# Mutating a nanobody against an MTH865 family protein

The target is an MTH865 family protein from Euryarchaeota.

Target sequence: MGNIEEELREQFFEAFSPATYPISNQMDLVPTLPNGMSTRFESGDFSMTVIELSMRLSDKQDFPYETVEDLIEDLIDGMKEKGII

Starting nanobody, numbered sequentially along the chain: QVQLVESGGGLVQAGGTLKLSCAASGSISSLHKMAWYRQAPGKQRELVASIRKSGRILYADSVKGRFTISKDNAENTLYLRMNSLKPEDTAVYYCKAVDRTVYSTEKYWGQGTQVTVSS

All structures and binding outcomes here are computed predictions, not measurements.

1. What do T101D and V102L do in the nanobody's CDR3 loop? Prediction: the rank is about the same. Asp101 keeps threonine's backbone hydrogen bond to target Lys60. Leu102 loses valine's backbone bond to target Lys82 and only grazes the surface, while binder Arg52 gains packing against target Asp74. The starting sequence remains the working design, on which each trial builds.

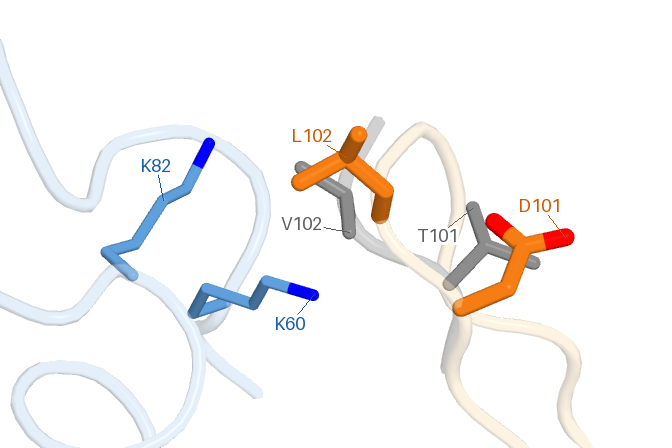
T101D and V102L near target Lys60 and Lys82, with old side chains in gray, new ones in orange and target residues in blue. The close-ups each come from a single predicted structure, whose polar contacts are dashed; the text follows the consensus of the predictions, so the two can differ.

2. How does V102L fare alongside R100K, also in CDR3? Prediction: this variant binds more weakly. Binder Arg100 forms a salt bridge with target Glu81, and it packs against target Lys60 and hydrogen-bonds to its backbone despite their like charges. The variant cannot be placed reliably on the target, so its contacts are unknown. Neither mutation is kept.

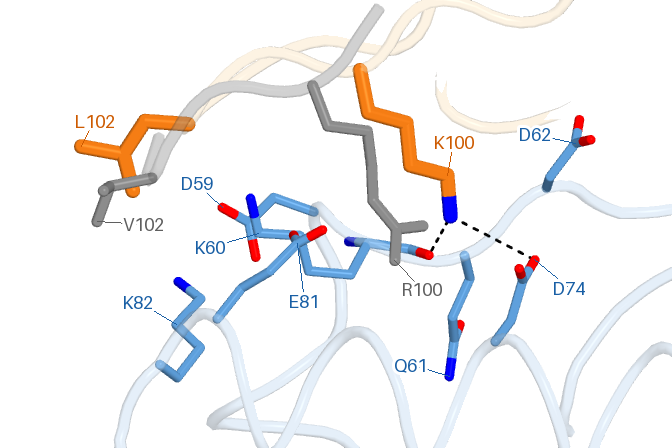
R100K and V102L with target Lys60, Glu81 and Lys82.

3. What about T101V alone? Prediction: the effect is neutral. Valine gives up the backbone hydrogen bond to target Lys60, while binder Leu58 picks up a contact with target Glu69. With both aspartate and valine tolerated, position 101 seems undemanding. The working design keeps its threonine.

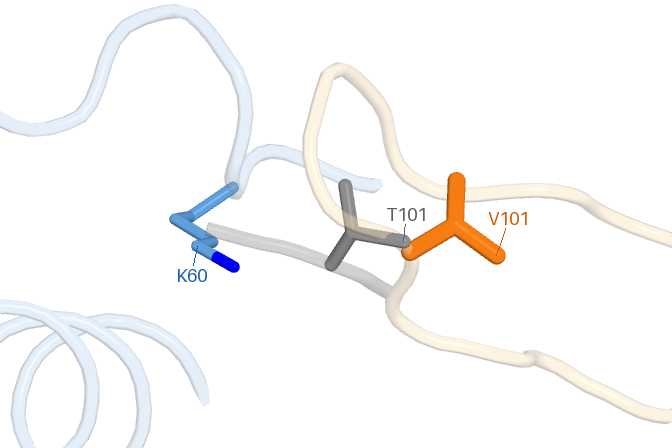
T101V beside target Lys60.

4. What happens with R100K by itself? Prediction: it ranks lower. No dependable binding arrangement emerges to show what becomes of arginine's contacts with target Lys60 and Glu81. Lysine retains the positive charge, so something else about arginine probably matters, perhaps its broad, flat end group. This mutation could account for trial 2, and it is dropped.

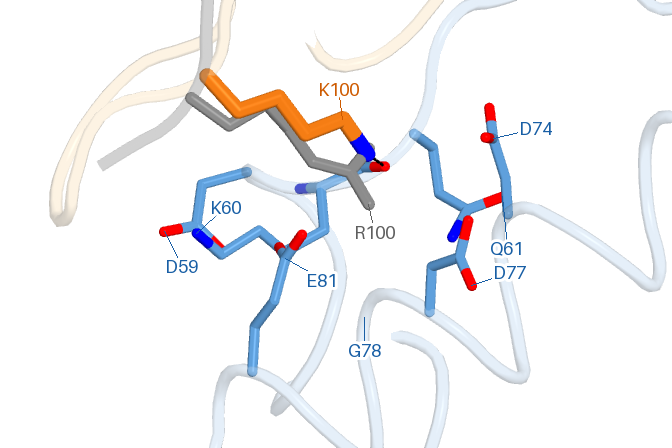
R100K among target Lys60, Asp74, Asp77 and Glu81.

5. What comes of pairing L58H in CDR2 with V102E? Prediction: the effect is negative. In the working design, Leu58 rests against target Asp70 and the Val102 backbone bonds to target Lys82. Both side chains become polar, but the modelled complex is too uncertain to show which change matters. Both are discarded.

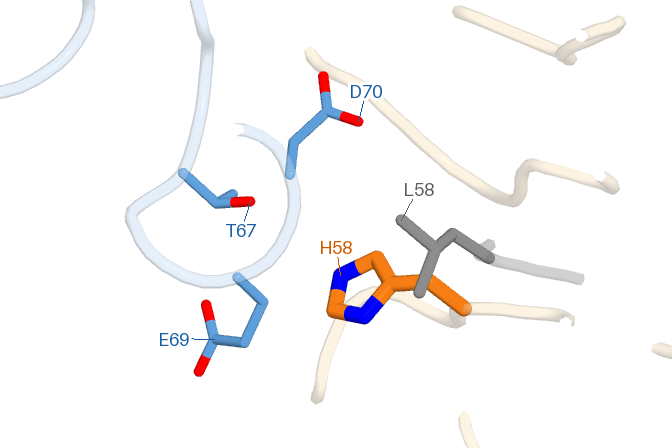
L58H near target Thr67, Glu69 and Asp70.

6. How does the design respond to R52N in CDR2 with R100P? Prediction: it becomes a poorer binder. Binder Arg52 forms salt bridges with target Asp70, Asp74 and Asp77, which neutral asparagine cannot do. Proline at 100 removes the partner of target Glu81 and constrains the loop. Either could hurt, though there is no trustworthy structure to check. Both arginines stay.

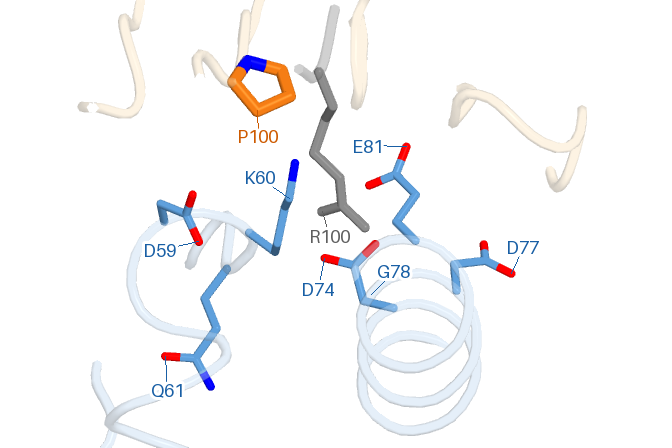
R100P among target Lys60, Asp74, Asp77 and Glu81.

7. What does K107L do, late in CDR3? Prediction: it is expected to hurt. Binder Lys107 lies against target Asp62 and forms a salt bridge with it. Leucine offers that carboxylate only hydrocarbon, so the lost charge pair is the likely cause, although the variant's placement is uncertain. Lysine is retained.

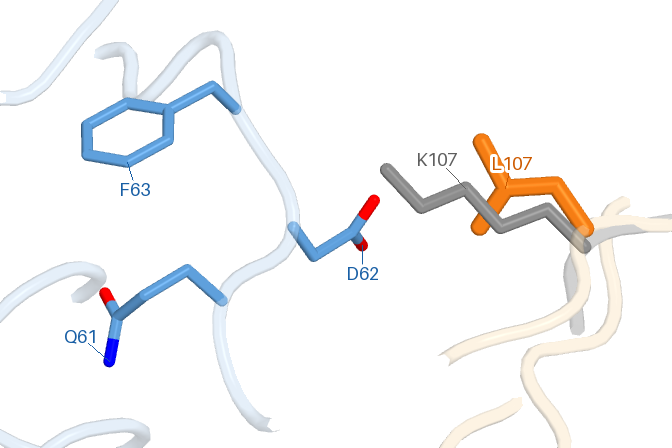
K107L, overlaid on the working design's pose, with target Gln61, Asp62 and Phe63.

8. Where do L58F and V102D leave the design? Prediction: it ranks lower. A bulkier ring replaces the leucine against target Asp70, and an acid replaces the valine by target Lys82. The new contacts cannot be modelled with confidence, so the cause stays open. The working design is unchanged.

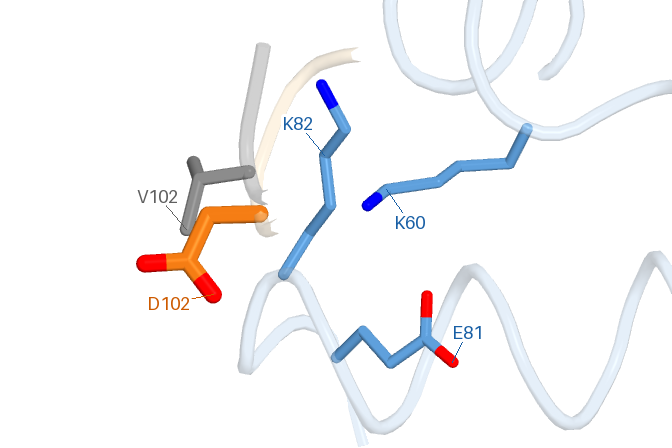
V102D near target Lys60, Glu81 and Lys82.

9. What is the effect of V102A alone? Prediction: there is little change. Alanine loses the backbone hydrogen bond to target Lys82 and merely brushes that residue and target Asp59. As in trial 1, the bond looks dispensable. The mutation is not carried forward.

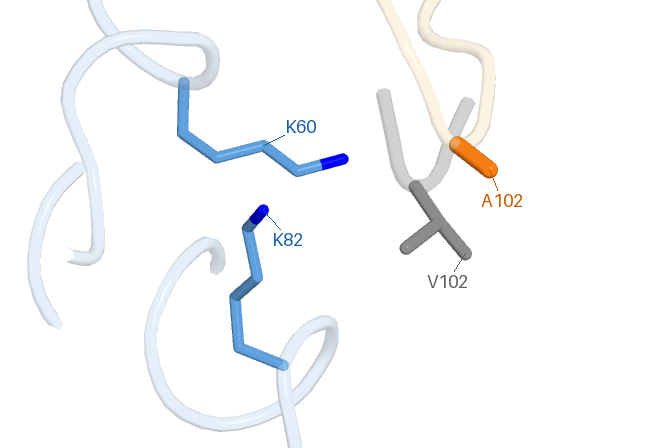
V102A near target Lys60 and Lys82.

10. What do two aromatic residues, R100W and V102Y, do in CDR3? Prediction: the variant binds far more tightly. Trp100 trades arginine's salt bridge and hydrogen bond for packing across target Lys60, Asp74, Asp77, Gly78 and Glu81. Glycine's lack of a side chain plausibly leaves room for the flat ring, and the like-charge pairing with target Lys60 disappears. Tyr102 loses valine's backbone bond and only skims target Asp59 and Lys60. The contacts point toward tryptophan, but neither mutation is tested alone. Both enter the working design.

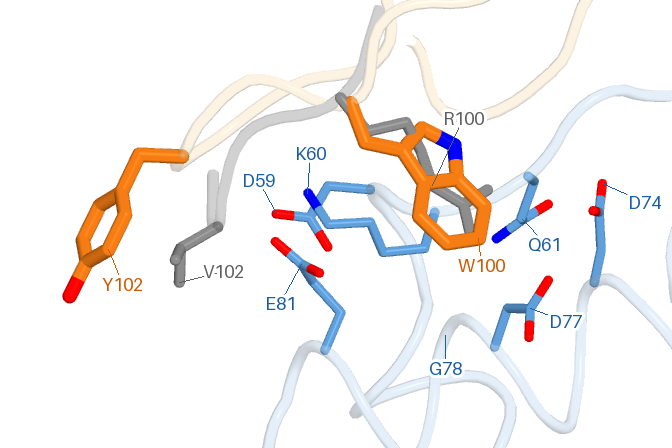
R100W and V102Y with target Lys60, Asp74, Asp77, Gly78 and Glu81.

11. How does L58H fare with Y103N in CDR3? Prediction: the pair is expected to hurt. His58 loses leucine's packing on target Asp70 and has only a faint contact with target Thr67. Binder position 103 hardly reaches the target before or after. The lost packing is a plausible cause, consistent with trials 5 and 8, but position 58 never changes alone. Both mutations are set aside.

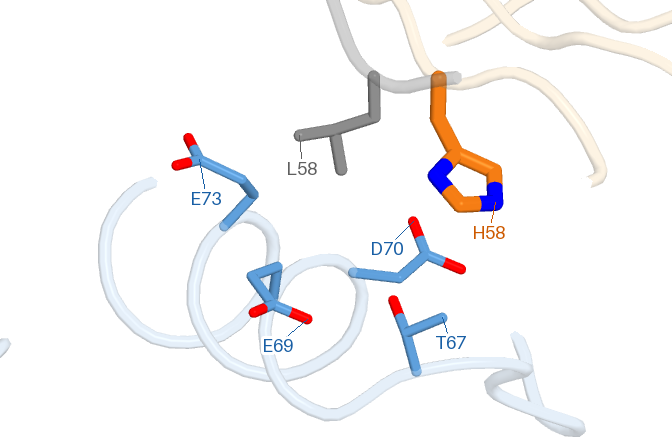
L58H with target Thr67, Glu69, Asp70 and Glu73.

12. What follows from T105I and K107R in CDR3? Prediction: the effect is strongly negative. Ile105 packs against target Asp62 but lacks threonine's hydrogen bond to the backbone of target Asp59. Arg107 keeps the salt bridge to target Asp62, while its hydrogen bond shifts along the target backbone from Phe63 to Gln61. Charge is conserved, which suggests that precise hydrogen bonding matters here. The working design keeps Thr105 and Lys107.

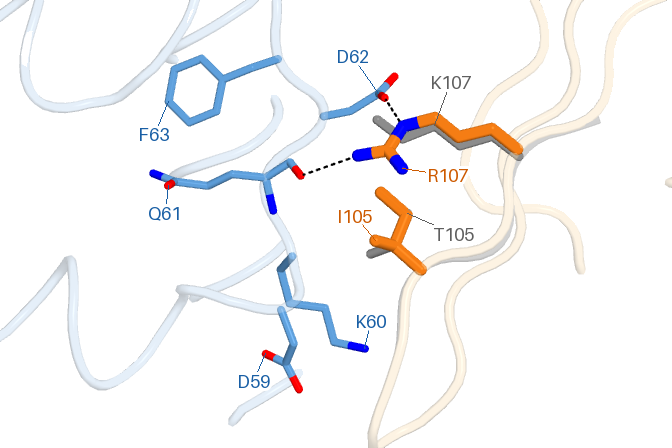
T105I and K107R along target Asp59 to Phe63.

13. What does Y103D do on its own? Prediction: it ranks higher. Like tyrosine, aspartate makes only glancing contact with target Asp59 and Lys60, so the contacts do not explain the gain. Longer-range attraction to that lysine is one possibility. Asp103 joins the working design.

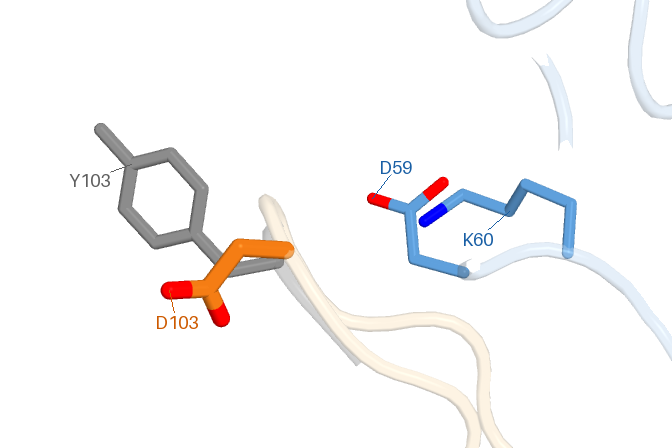
Y103D near target Asp59 and Lys60.

14. What if K96H, at the start of CDR3, is combined with D103Y? Prediction: this is a far poorer binder. His96 packs against target Asp62 and hydrogen-bonds to it, but lysine's salt bridge is gone, as expected for a mostly neutral side chain. Binder Lys107 also loses its bond to the backbone of target Phe63, although binder Tyr102 gains contacts with target Glu81 and Lys82. Undoing trial 13 probably costs something, and the missing charge may add to it. Neither mutation is adopted.

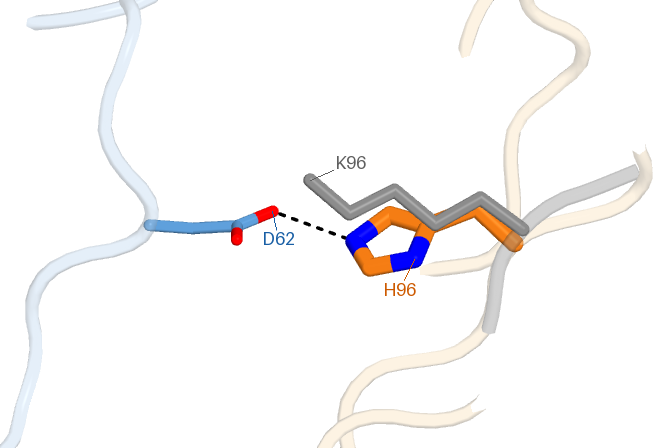
K96H beside target Asp62.

15. How do R56P in CDR2 and Y102F play out? Prediction: the effect is positive. Binder Arg56 forms a salt bridge with target Glu73 but sits near the like-charged target Arg9. Proline keeps the packing on that glutamate while shedding both charge interactions. The Phe102 backbone now bonds to target Lys60, which tyrosine only grazes, and binder Ser54 gains a hydrogen bond to target Asp77. Reduced repulsion and the new bonds may both contribute. The pair is carried forward.

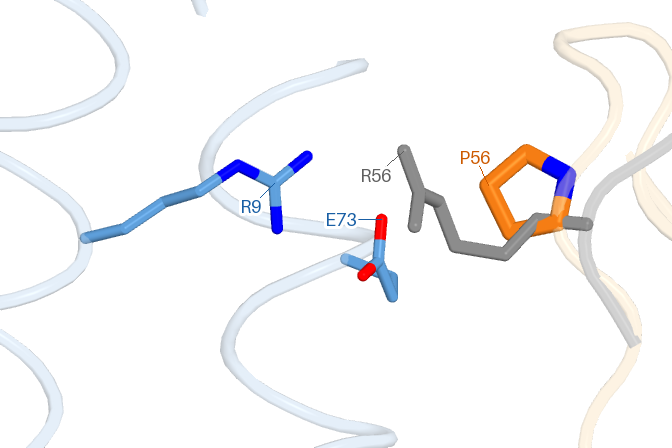
R56P with target Arg9 and Glu73.

16. What results from R52T with D103T? Prediction: the variant binds much more weakly. Short, neutral Thr52 scarcely reaches target Asp77, whereas arginine bridges target Asp70, Asp74 and Asp77. Thr103, like aspartate, stays peripheral. Binder Lys33 also loses its packing on target Asp62, and binder Phe102 its bond to target Lys60. The lost salt bridges are the likeliest cause, though the favorable Asp103 goes too. The working design stands.

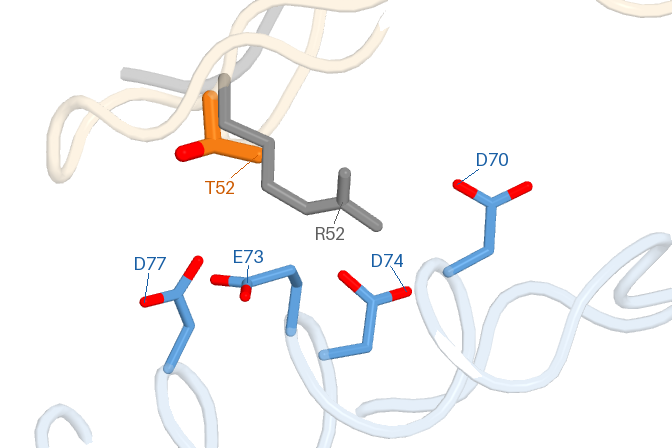
R52T with target Asp70, Glu73, Asp74 and Asp77.

The best design overall comes from trial 15 and carries R56P, R100W, V102F and Y103D. It ranks far higher than the start, and its interface is predicted with confidence.

Final sequence: QVQLVESGGGLVQAGGTLKLSCAASGSISSLHKMAWYRQAPGKQRELVASIRKSGPILYADSVKGRFTISKDNAENTLYLRMNSLKPEDTAVYYCKAVDWTFDSTEKYWGQGTQVTVSS

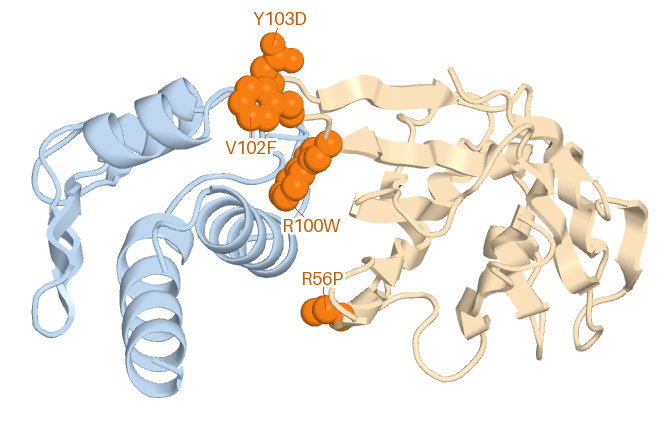
The whole final complex, with the target in pale blue, the binder in pale orange and side chains that differ from the start as orange spheres.

## What this target wants from a binder

The predictions favor positive side chains aimed at two acidic patches. Binder Arg52 meets the target's helical Asp70, Asp74 and Asp77, while binder Lys33, Lys96 and Lys107 surround Asp62 in the target's loop. Between the patches, the best design lays a broad aromatic, Trp100, across target Lys60 and the helix around Gly78.

Around this core, the favored binder has leucine at 58 for packing and threonine at 105 for hydrogen bonds to the target backbone. Its His32, Leu47 and Ser54 add contacts but, like Lys33, are never varied. Positions 101 and 102 bond through their backbones and tolerate several side chains, while aspartate beats tyrosine at 103 for unclear reasons.

The predictions argue against removing the charges at binder positions 52, 96 and 107, though only 107 is tested alone. They also caution against assuming that lysine and arginine are interchangeable. Even on this acidic surface, positive charge seems best avoided beside target Arg9 and Lys60, where the top-ranked design has uncharged proline and tryptophan in place of arginines.